# Redesigning a nanobody against polyketide synthase

Target, from polyketide synthase: MTTDAPTIESWLMGRVVAYGKVDAGTFDAATPLADLGLDSVYALTLCGDIEDEFDLDVDPTIVWDHPTIGELAEGISERLAAA

Starting nanobody, numbered sequentially: QVQLVESGGGLVQAGGSLRLSCAASGLPGDAHIMAWFRRAPGKEREFVAAIRISKGTTYYADSVKGRFTISRDHAKNTVSLQMNSLRPEDTAVYYCAAIYRYYDDGTRWKITIFYWGQGTRVTVSA

Predicted starting complex, target first:
């Protein structure tokens, strides 16, 4: 499993599309997560997906502290490097 | 049949405390996460606190850190929210949620299922 930010970013985009609020190709890594239909309920869902995929124990607020997919991917990458 | 029943809401003066409880029945095993959300009038439902059942790890929204404590009653499959130093902006209907994650053959990935309570109203007067 690669842990670099571009790989994590691609994975995050796939999860967002899977939640069914937006279609692939209609957003990018700079689009605010709030604009992708990810309310606080979906933020908790995404946090659970992150914990399961990367075996990280993350605070659900990571999604709110990193308001775009790109920033979130960097935040995840940093946490994996520090583990 | 899953049921989540919140209790402990009410009217309290600013600076006061309340303890909410959430009793769950009919759950299909241990939840992944038990959480509290709240909805103030005219606002979207927002995250308040969560506990990851397998690890006991707790999480809080910034607006409630240091004031609210989520805990699990091991014996009764209940989750509680101790709310201290209450402020008028904490006024909301508070919802308990049980969050499950299951592998779904159709998507070949885990899906997340939420079970919600009906809510308990908390009003904090100035």
């Amino acid at each position: 499993m690669t842990t670099d930010a571009p790989t994590i970013e691609s994975w995050l985009m796939g999860r967002v599309v899977a939640y069914g609020k937006v279609d692939a190709g209609t957003f990018d890594a700079a689009t605010p997560l709030a604009d992708l239909g990810l309310d606080s309920v979906y933020a908790l869902t995404l946090c659970g997906d992150i914990e399961d995929e990367f075996d990280l124990d993350v605070d659900p607020t990571i999604v709110w502290d990193h308001p775009t997919i790109g920033e979130l991917a960097e935040g995840i990458s940093e946490r994996l490097a520090a583990a | 049949q899953v049921q989540l029943v919140e209790s402990g809401g009410g009217l309290v003066q600013a600076g006061g405390s309340l303890r909410l409880s959430c009793a769950a029945s009919g759950l299909p095993g241990d939840a992944h996460i038990m959480a509290w959300f709240r909805r103030a009038p005219g606002k979207e439902r927002e995250f308040v606190a969560a506990i990851r059942i397998s690890k006991g790890t707790t999480y809080y929204a910034d607006s409630v850190k240091g004031r609210f404590t989520i805990s699990r009653d091991h014996a009764k499959n209940t989750v509680s929210l101790q709310m201290n130093s209450l402020r008028p902006e904490d006024t909301a209907v508070y919802y308990c949620a049980a969050i499950y994650r299951y592998y779904d053959d159709g998507t070949r990935w885990k899906i997340t299922i939420f079970y919600w309570g009906q809510g308990t109203r908390v009003t904090v007067s100035a």

All structures and changes in binding here are computed, not measured.

## Trial 1: I to L at position 33, Y to R at 59, I to F at 99, F to M at 114

Do replacements across all three binding loops (CDRs) help?

Prediction: The variant comes out behind the starting nanobody. Neither docks convincingly, so contacts cannot explain why.

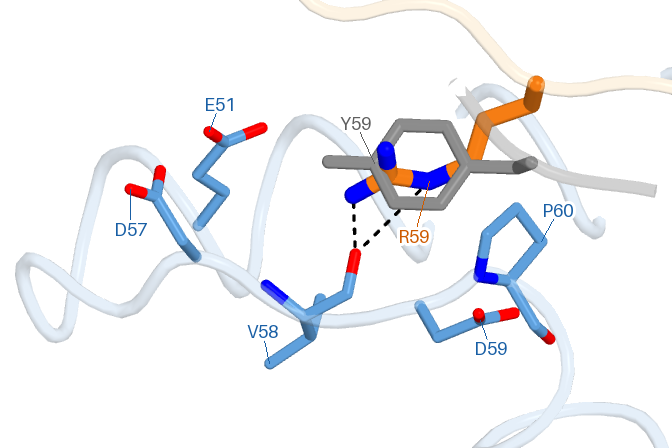
Y to R at position 59 (old side chain gray, new orange), with target E51 and D57 (blue). Dashes in these pictures mark polar contacts in a single prediction; only those that persist from model to model count as bonds in the text.

## Trial 2: R to Y at position 52, Y to N at 59, R to K at 101, F to K at 114

What if positive charge shifts from CDR2 to CDR3?

Prediction: The calculation disfavors this set, again without a reliable pose to interpret.

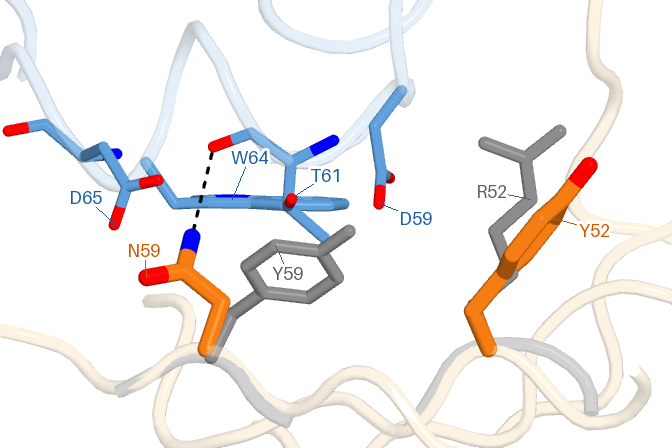
Y to N at position 59 and R to Y at 52, with target D59 and W64, old binder superposed on the new pose.

## Trial 3: H to P at position 32, R to K at 52, T to R at 57, Y to L at 59

How does a CDR1 proline fare with a reworked CDR2?

Prediction: It comes out behind, its placement still uncertain. The starting nanobody remains the running best.

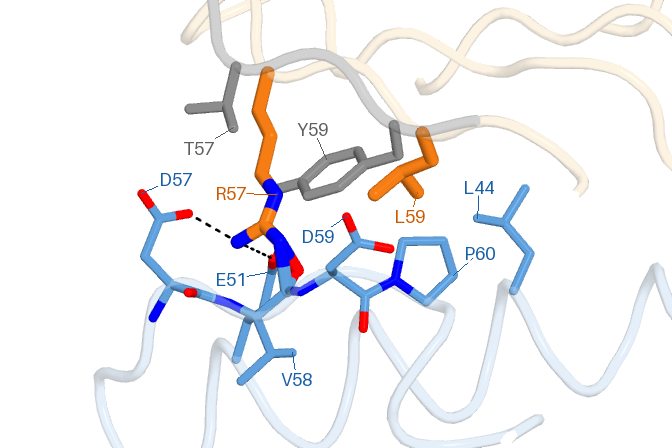
Y to L at position 59 and T to R at 57, with target E51 and D57.

## Trial 4: I to F at position 33, Y to K at 59, W to Y at 109, K to D at 110

What comes of redistributing the loops' rings and charges?

Prediction: This design is favored, and all four replacements carry forward. A defined pose emerges, with binder F33 against target L44 and G48, where glycine's missing side chain plausibly leaves room for a ring. Binder K59 forms salt bridges with target E51 and D57 and hydrogen-bonds to the target's V58 backbone.

In CDR3, Y109 covers target V17, A18 and G20, while D110 pairs with target R15, despite the like charge of target D49 nearby. No single replacement can take the credit.

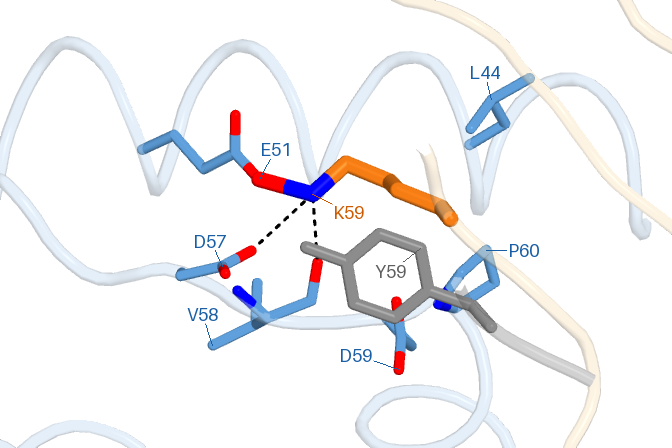
Y to K at position 59, with target E51, D57 and V58.

## Trial 5: A to G at position 35, K to Q at 55, Y to L at 103, D to A at 110

What happens with fewer charged side chains?

Prediction: The variant falls behind the running best and has no dependable pose. The replacements remove groups that formed salt bridges with target D52 and R15 and a hydrogen bond with target D49, which may explain the setback.

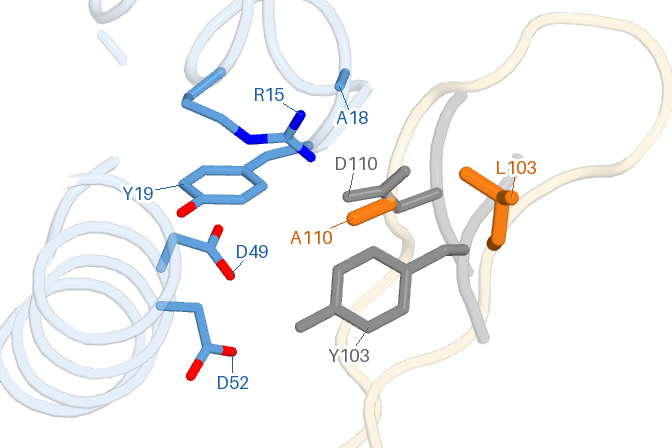
D to A at position 110 and Y to L at 103, with target R15 and D49, variant superposed on the earlier pose.

## Trial 6: F to V at position 33, R to Q at 101, D to E at 110, F to Y at 114

Does a smaller CDR1 residue suit an altered CDR3?

Prediction: The combination is strongly disfavored, and docking becomes uncertain. Previously, binder F33 packed against target L44, binder R101 paired with target D49, and binder F114 met target V41 and Y42. Disturbing any of these could contribute.

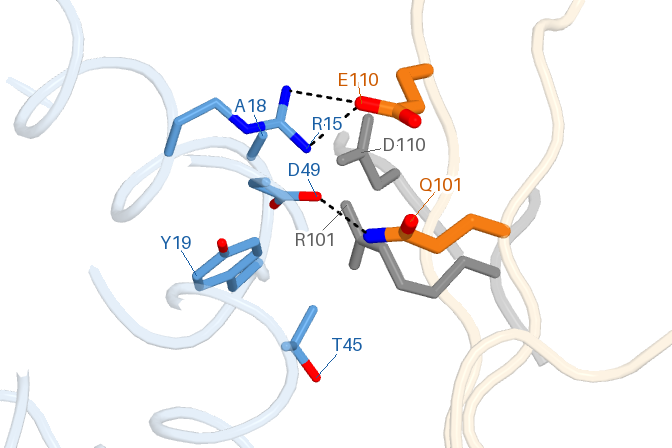
R to Q at position 101 and D to E at 110, with target R15 and D49.

## Trial 7: H to Y at position 32, R to K at 101, F to L at 114

What about tyrosine in CDR1 and slimmer CDR3 side chains?

Prediction: They come out ahead, giving a new running best. Binder H32 had no lasting contact, whereas Y32 rests on target T45 and G48 and hydrogen-bonds to target D49, a possible source of the gain. Binder K101 preserves the salt bridge to that aspartate, while binder L114 keeps target V41 but loses Y42.

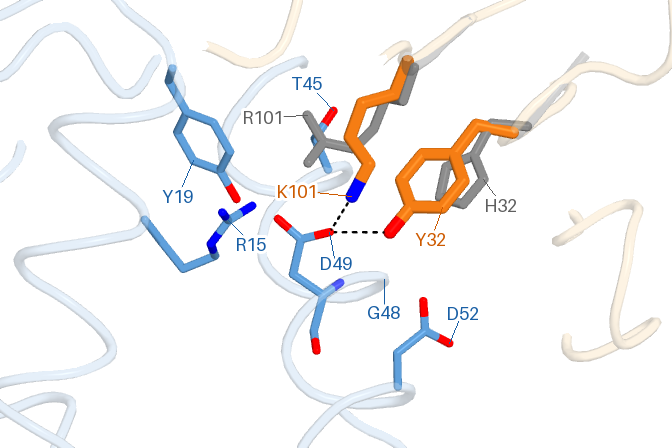
R to K at position 101 and H to Y at 32, with target T45, G48 and D49.

## Trial 8: F to V at position 33

Can valine stand in for this CDR1 ring?

Prediction: It comes out far behind, with no trustworthy pose. Valine is hydrophobic too, but probably too short to cover target L44 and G48 as phenylalanine does.

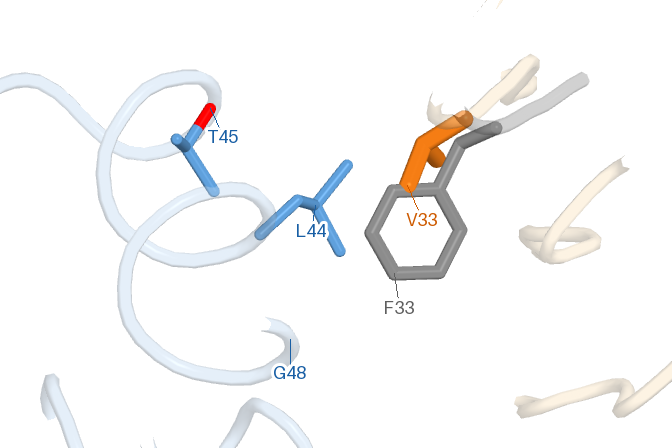
F to V at position 33, with target L44 and G48.

## Trial 9: K to R at positions 59 and 101, Y to S at 109

How do two arginines and a CDR3 serine fare?

Prediction: The calculation strongly disfavors them. Both arginines retain the salt bridges, but binder S109 gives up target V17, A18 and G20, and binder R59 leaves target C47. Nearby hydrogen bonds to target E51 and D59 also vanish. Charge pairing alone seems insufficient.

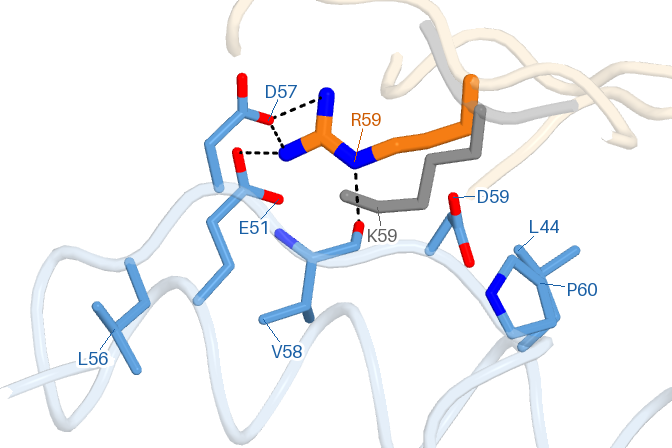
K to R at position 59, with target E51 and D57.

## Trial 10: Y to K at position 32, T to R at 57, K to R at 101

Does this acidic target prefer more positive charge?

Prediction: The variant is disfavored. Binder K32 gains salt bridges to target D49 and D52, and binder R57 gains one to target E51. These may not repay the tyrosine's lost packing and hydrogen bonds, since pairing charges means stripping away water.

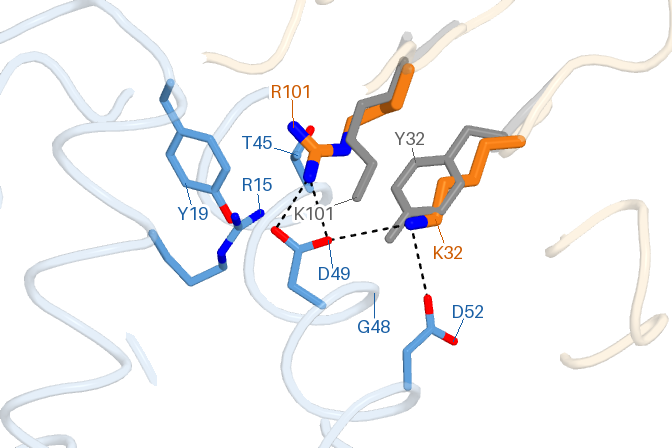
Y to K at position 32 and K to R at 101, with target D49 and D52.

## Trial 11: A to R at position 50

What does a long, charged side chain do here in CDR2?

Prediction: The design drops far behind and loses its defined pose. Binder A50 sits against target L44, a nonpolar contact that probably accommodates neither arginine's bulk nor its charge.

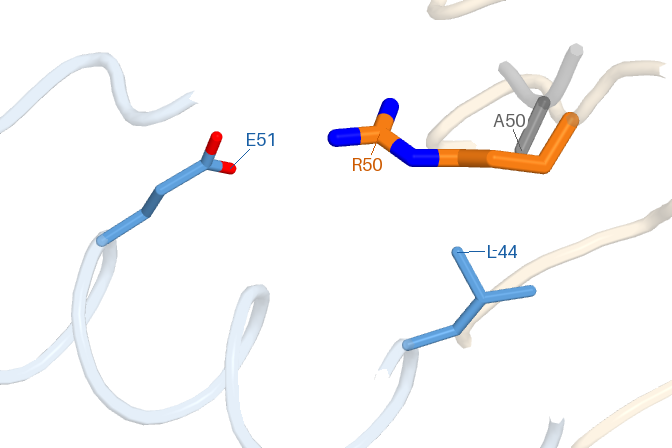
A to R at position 50, with target L44 and E51.

## Trial 12: R to N at position 52, K to Y at 59, Y to L at 109, I to D at 113

What if CDR2 and CDR3 become less positive?

Prediction: This set is heavily disfavored and cannot be placed reliably. Binder R52 and K59 supplied salt bridges to target E51, D52 and D57, so their removal is a likely cause.

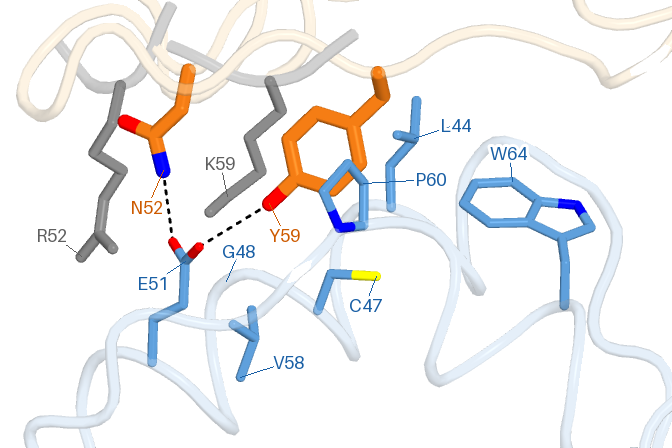
K to Y at position 59 and R to N at 52, with target G48 and E51.

## Trial 13: Y to R at position 32, R to N at 52, K to Y at 59

Can charge in CDR1 substitute for charge in CDR2?

Prediction: The variant lands far behind. Binder R32 pairs with target D49 and D52, but binder N52 and Y59 offer target E51 hydrogen bonds in place of salt bridges. The relocated charge apparently fails to compensate.

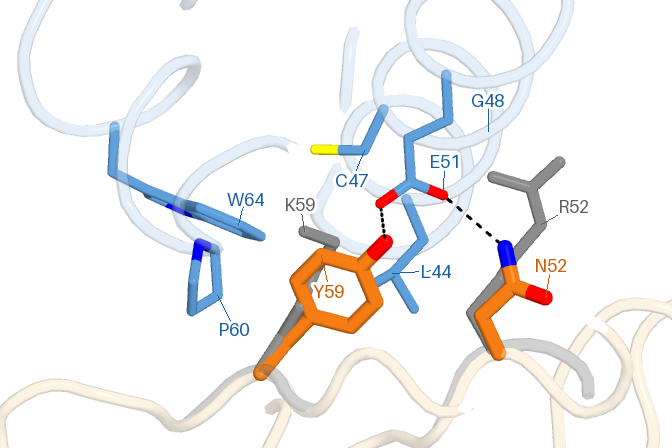
K to Y at position 59 and R to N at 52, with target C47 and E51, old binder superposed on the new pose.

## Trial 14: K to A at position 59, R to F at 108, Y to D at 109, D to E at 110

How does a CDR2 alanine fare with a more acidic CDR3?

Prediction: It is disfavored by a wide margin. Binder A59 touches target P60 but forfeits both salt bridges, binder D109 only grazes target A18, and binder E110 loses target R15. Losses in both loops may contribute.

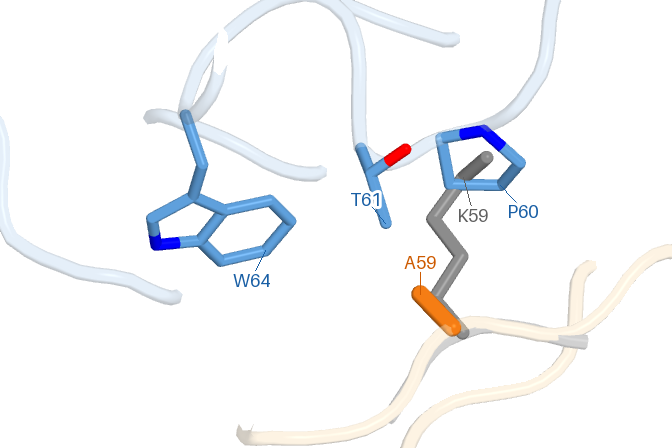
K to A at position 59, with target P60 and W64, old binder superposed on the new pose.

## Trial 15: K to Y at position 59

What does this CDR2 replacement do alone?

Prediction: It comes out far behind. Tyrosine lies against target L44 and P60 and hydrogen-bonds to target E51, but lysine's two salt bridges and its bond to the target's V58 backbone disappear. Aromatic packing seems a poor substitute for that network.

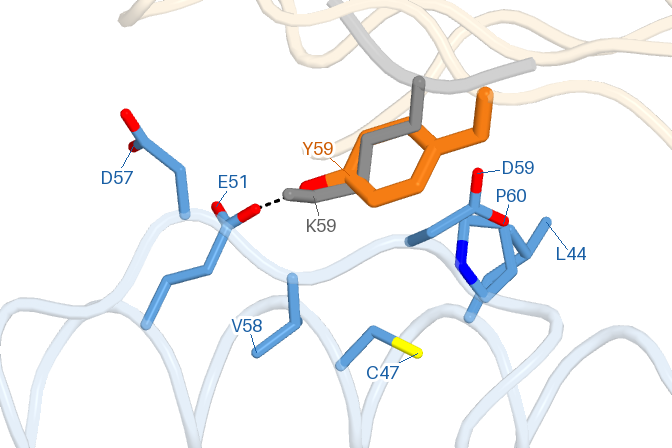
K to Y at position 59, with target E51, D57 and V58.

## Trial 16: T to I at position 112

Does a more hydrophobic residue suit this CDR3 site?

Prediction: Isoleucine is favored and joins the running best. Both residues contact target Y42, so no new partner explains the gain. A wholly nonpolar side chain may simply fit that ring better.

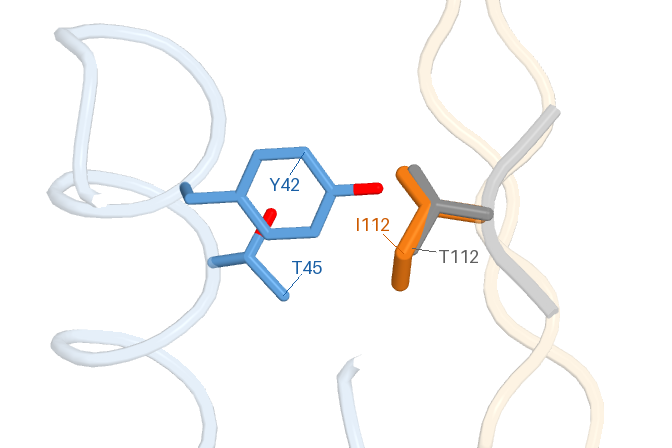
T to I at position 112, with target Y42 and T45.

## Trial 17: M to L at position 34, T to S at 57, Y to L at 109, L to V at 114

What follows from trimming side chains across the loops?

Prediction: The design comes out ahead, and all four replacements are kept. Binder S57 still hydrogen-bonds to target E51, and binder L109 still covers target A18 and G20. Binder V114 now only brushes target V41, and binder position 34 remains without a stable contact. These contacts leave the gain unexplained.

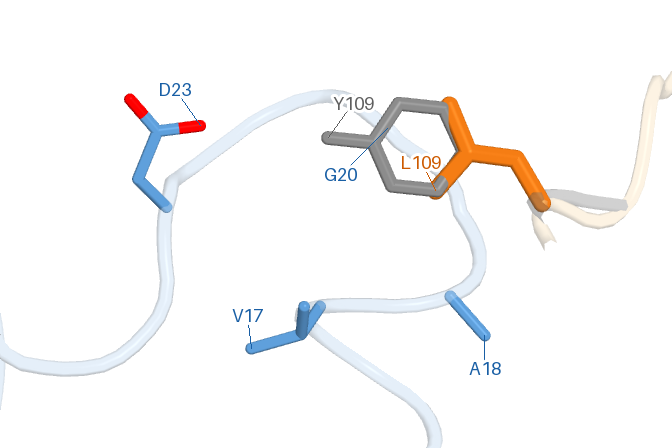
Y to L at position 109, with target A18 and G20.

## Trial 18: F to S at position 33, T to K at 58, L to I at 109, I to L at 112

How do two polar replacements fare with altered branching in CDR3?

Prediction: The calculation puts them far behind. Binder I109 and L112 keep their packing partners, but binder S33 scarcely reaches target L44 and loses target G48. Given trial 8, the missing ring is the likeliest cause.

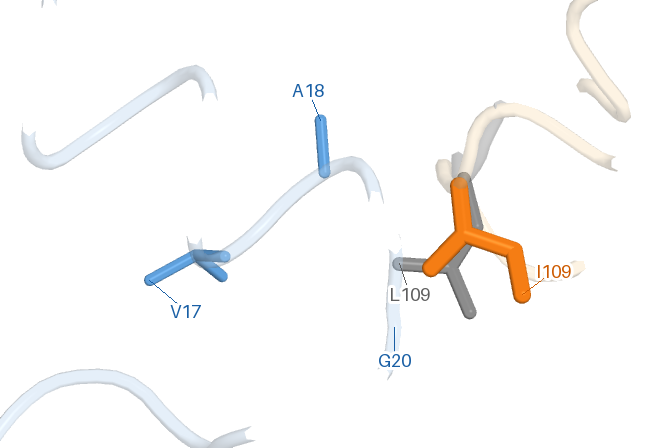
L to I at position 109, with target A18 and G20.

## What does this target want from a binder?

The overall best, from trial 17, is predicted far ahead of the start: QVQLVESGGGLVQAGGSLRLSCAASGLPGDAYFLAWFRRAPGKEREFVAAIRISKGSTKYADSVKGRFTISRDHAKNTVSLQMNSLRPEDTAVYYCAAIYKYYDDGTRLDIIIVYWGQGTRVTVSA

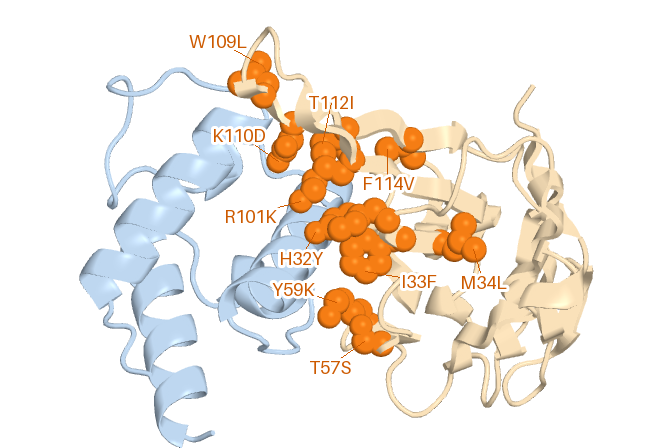
The final complex, with target pale blue, binder pale orange and replaced side chains as orange spheres.

The predictions favor nonpolar packing on a target helix, flanked by well-placed charges. Single replacements give the clearest evidence: aromatic binder F33 and small binder A50 against target L44, binder K59 between target E51 and D57, and hydrophobic binder I112 on target Y42.

Grouped replacements lend less certain support to binder Y32 and K101 at target D49, binder R52 and K55 at target D52, binder D110 at target R15, and leucine or tyrosine at binder position 109 over target A18 and G20.

The calculations argue against shrinking binder F33, putting bulky charge at binder position 50, or replacing binder K59, and suggest that extra salt bridges need not make up for lost packing.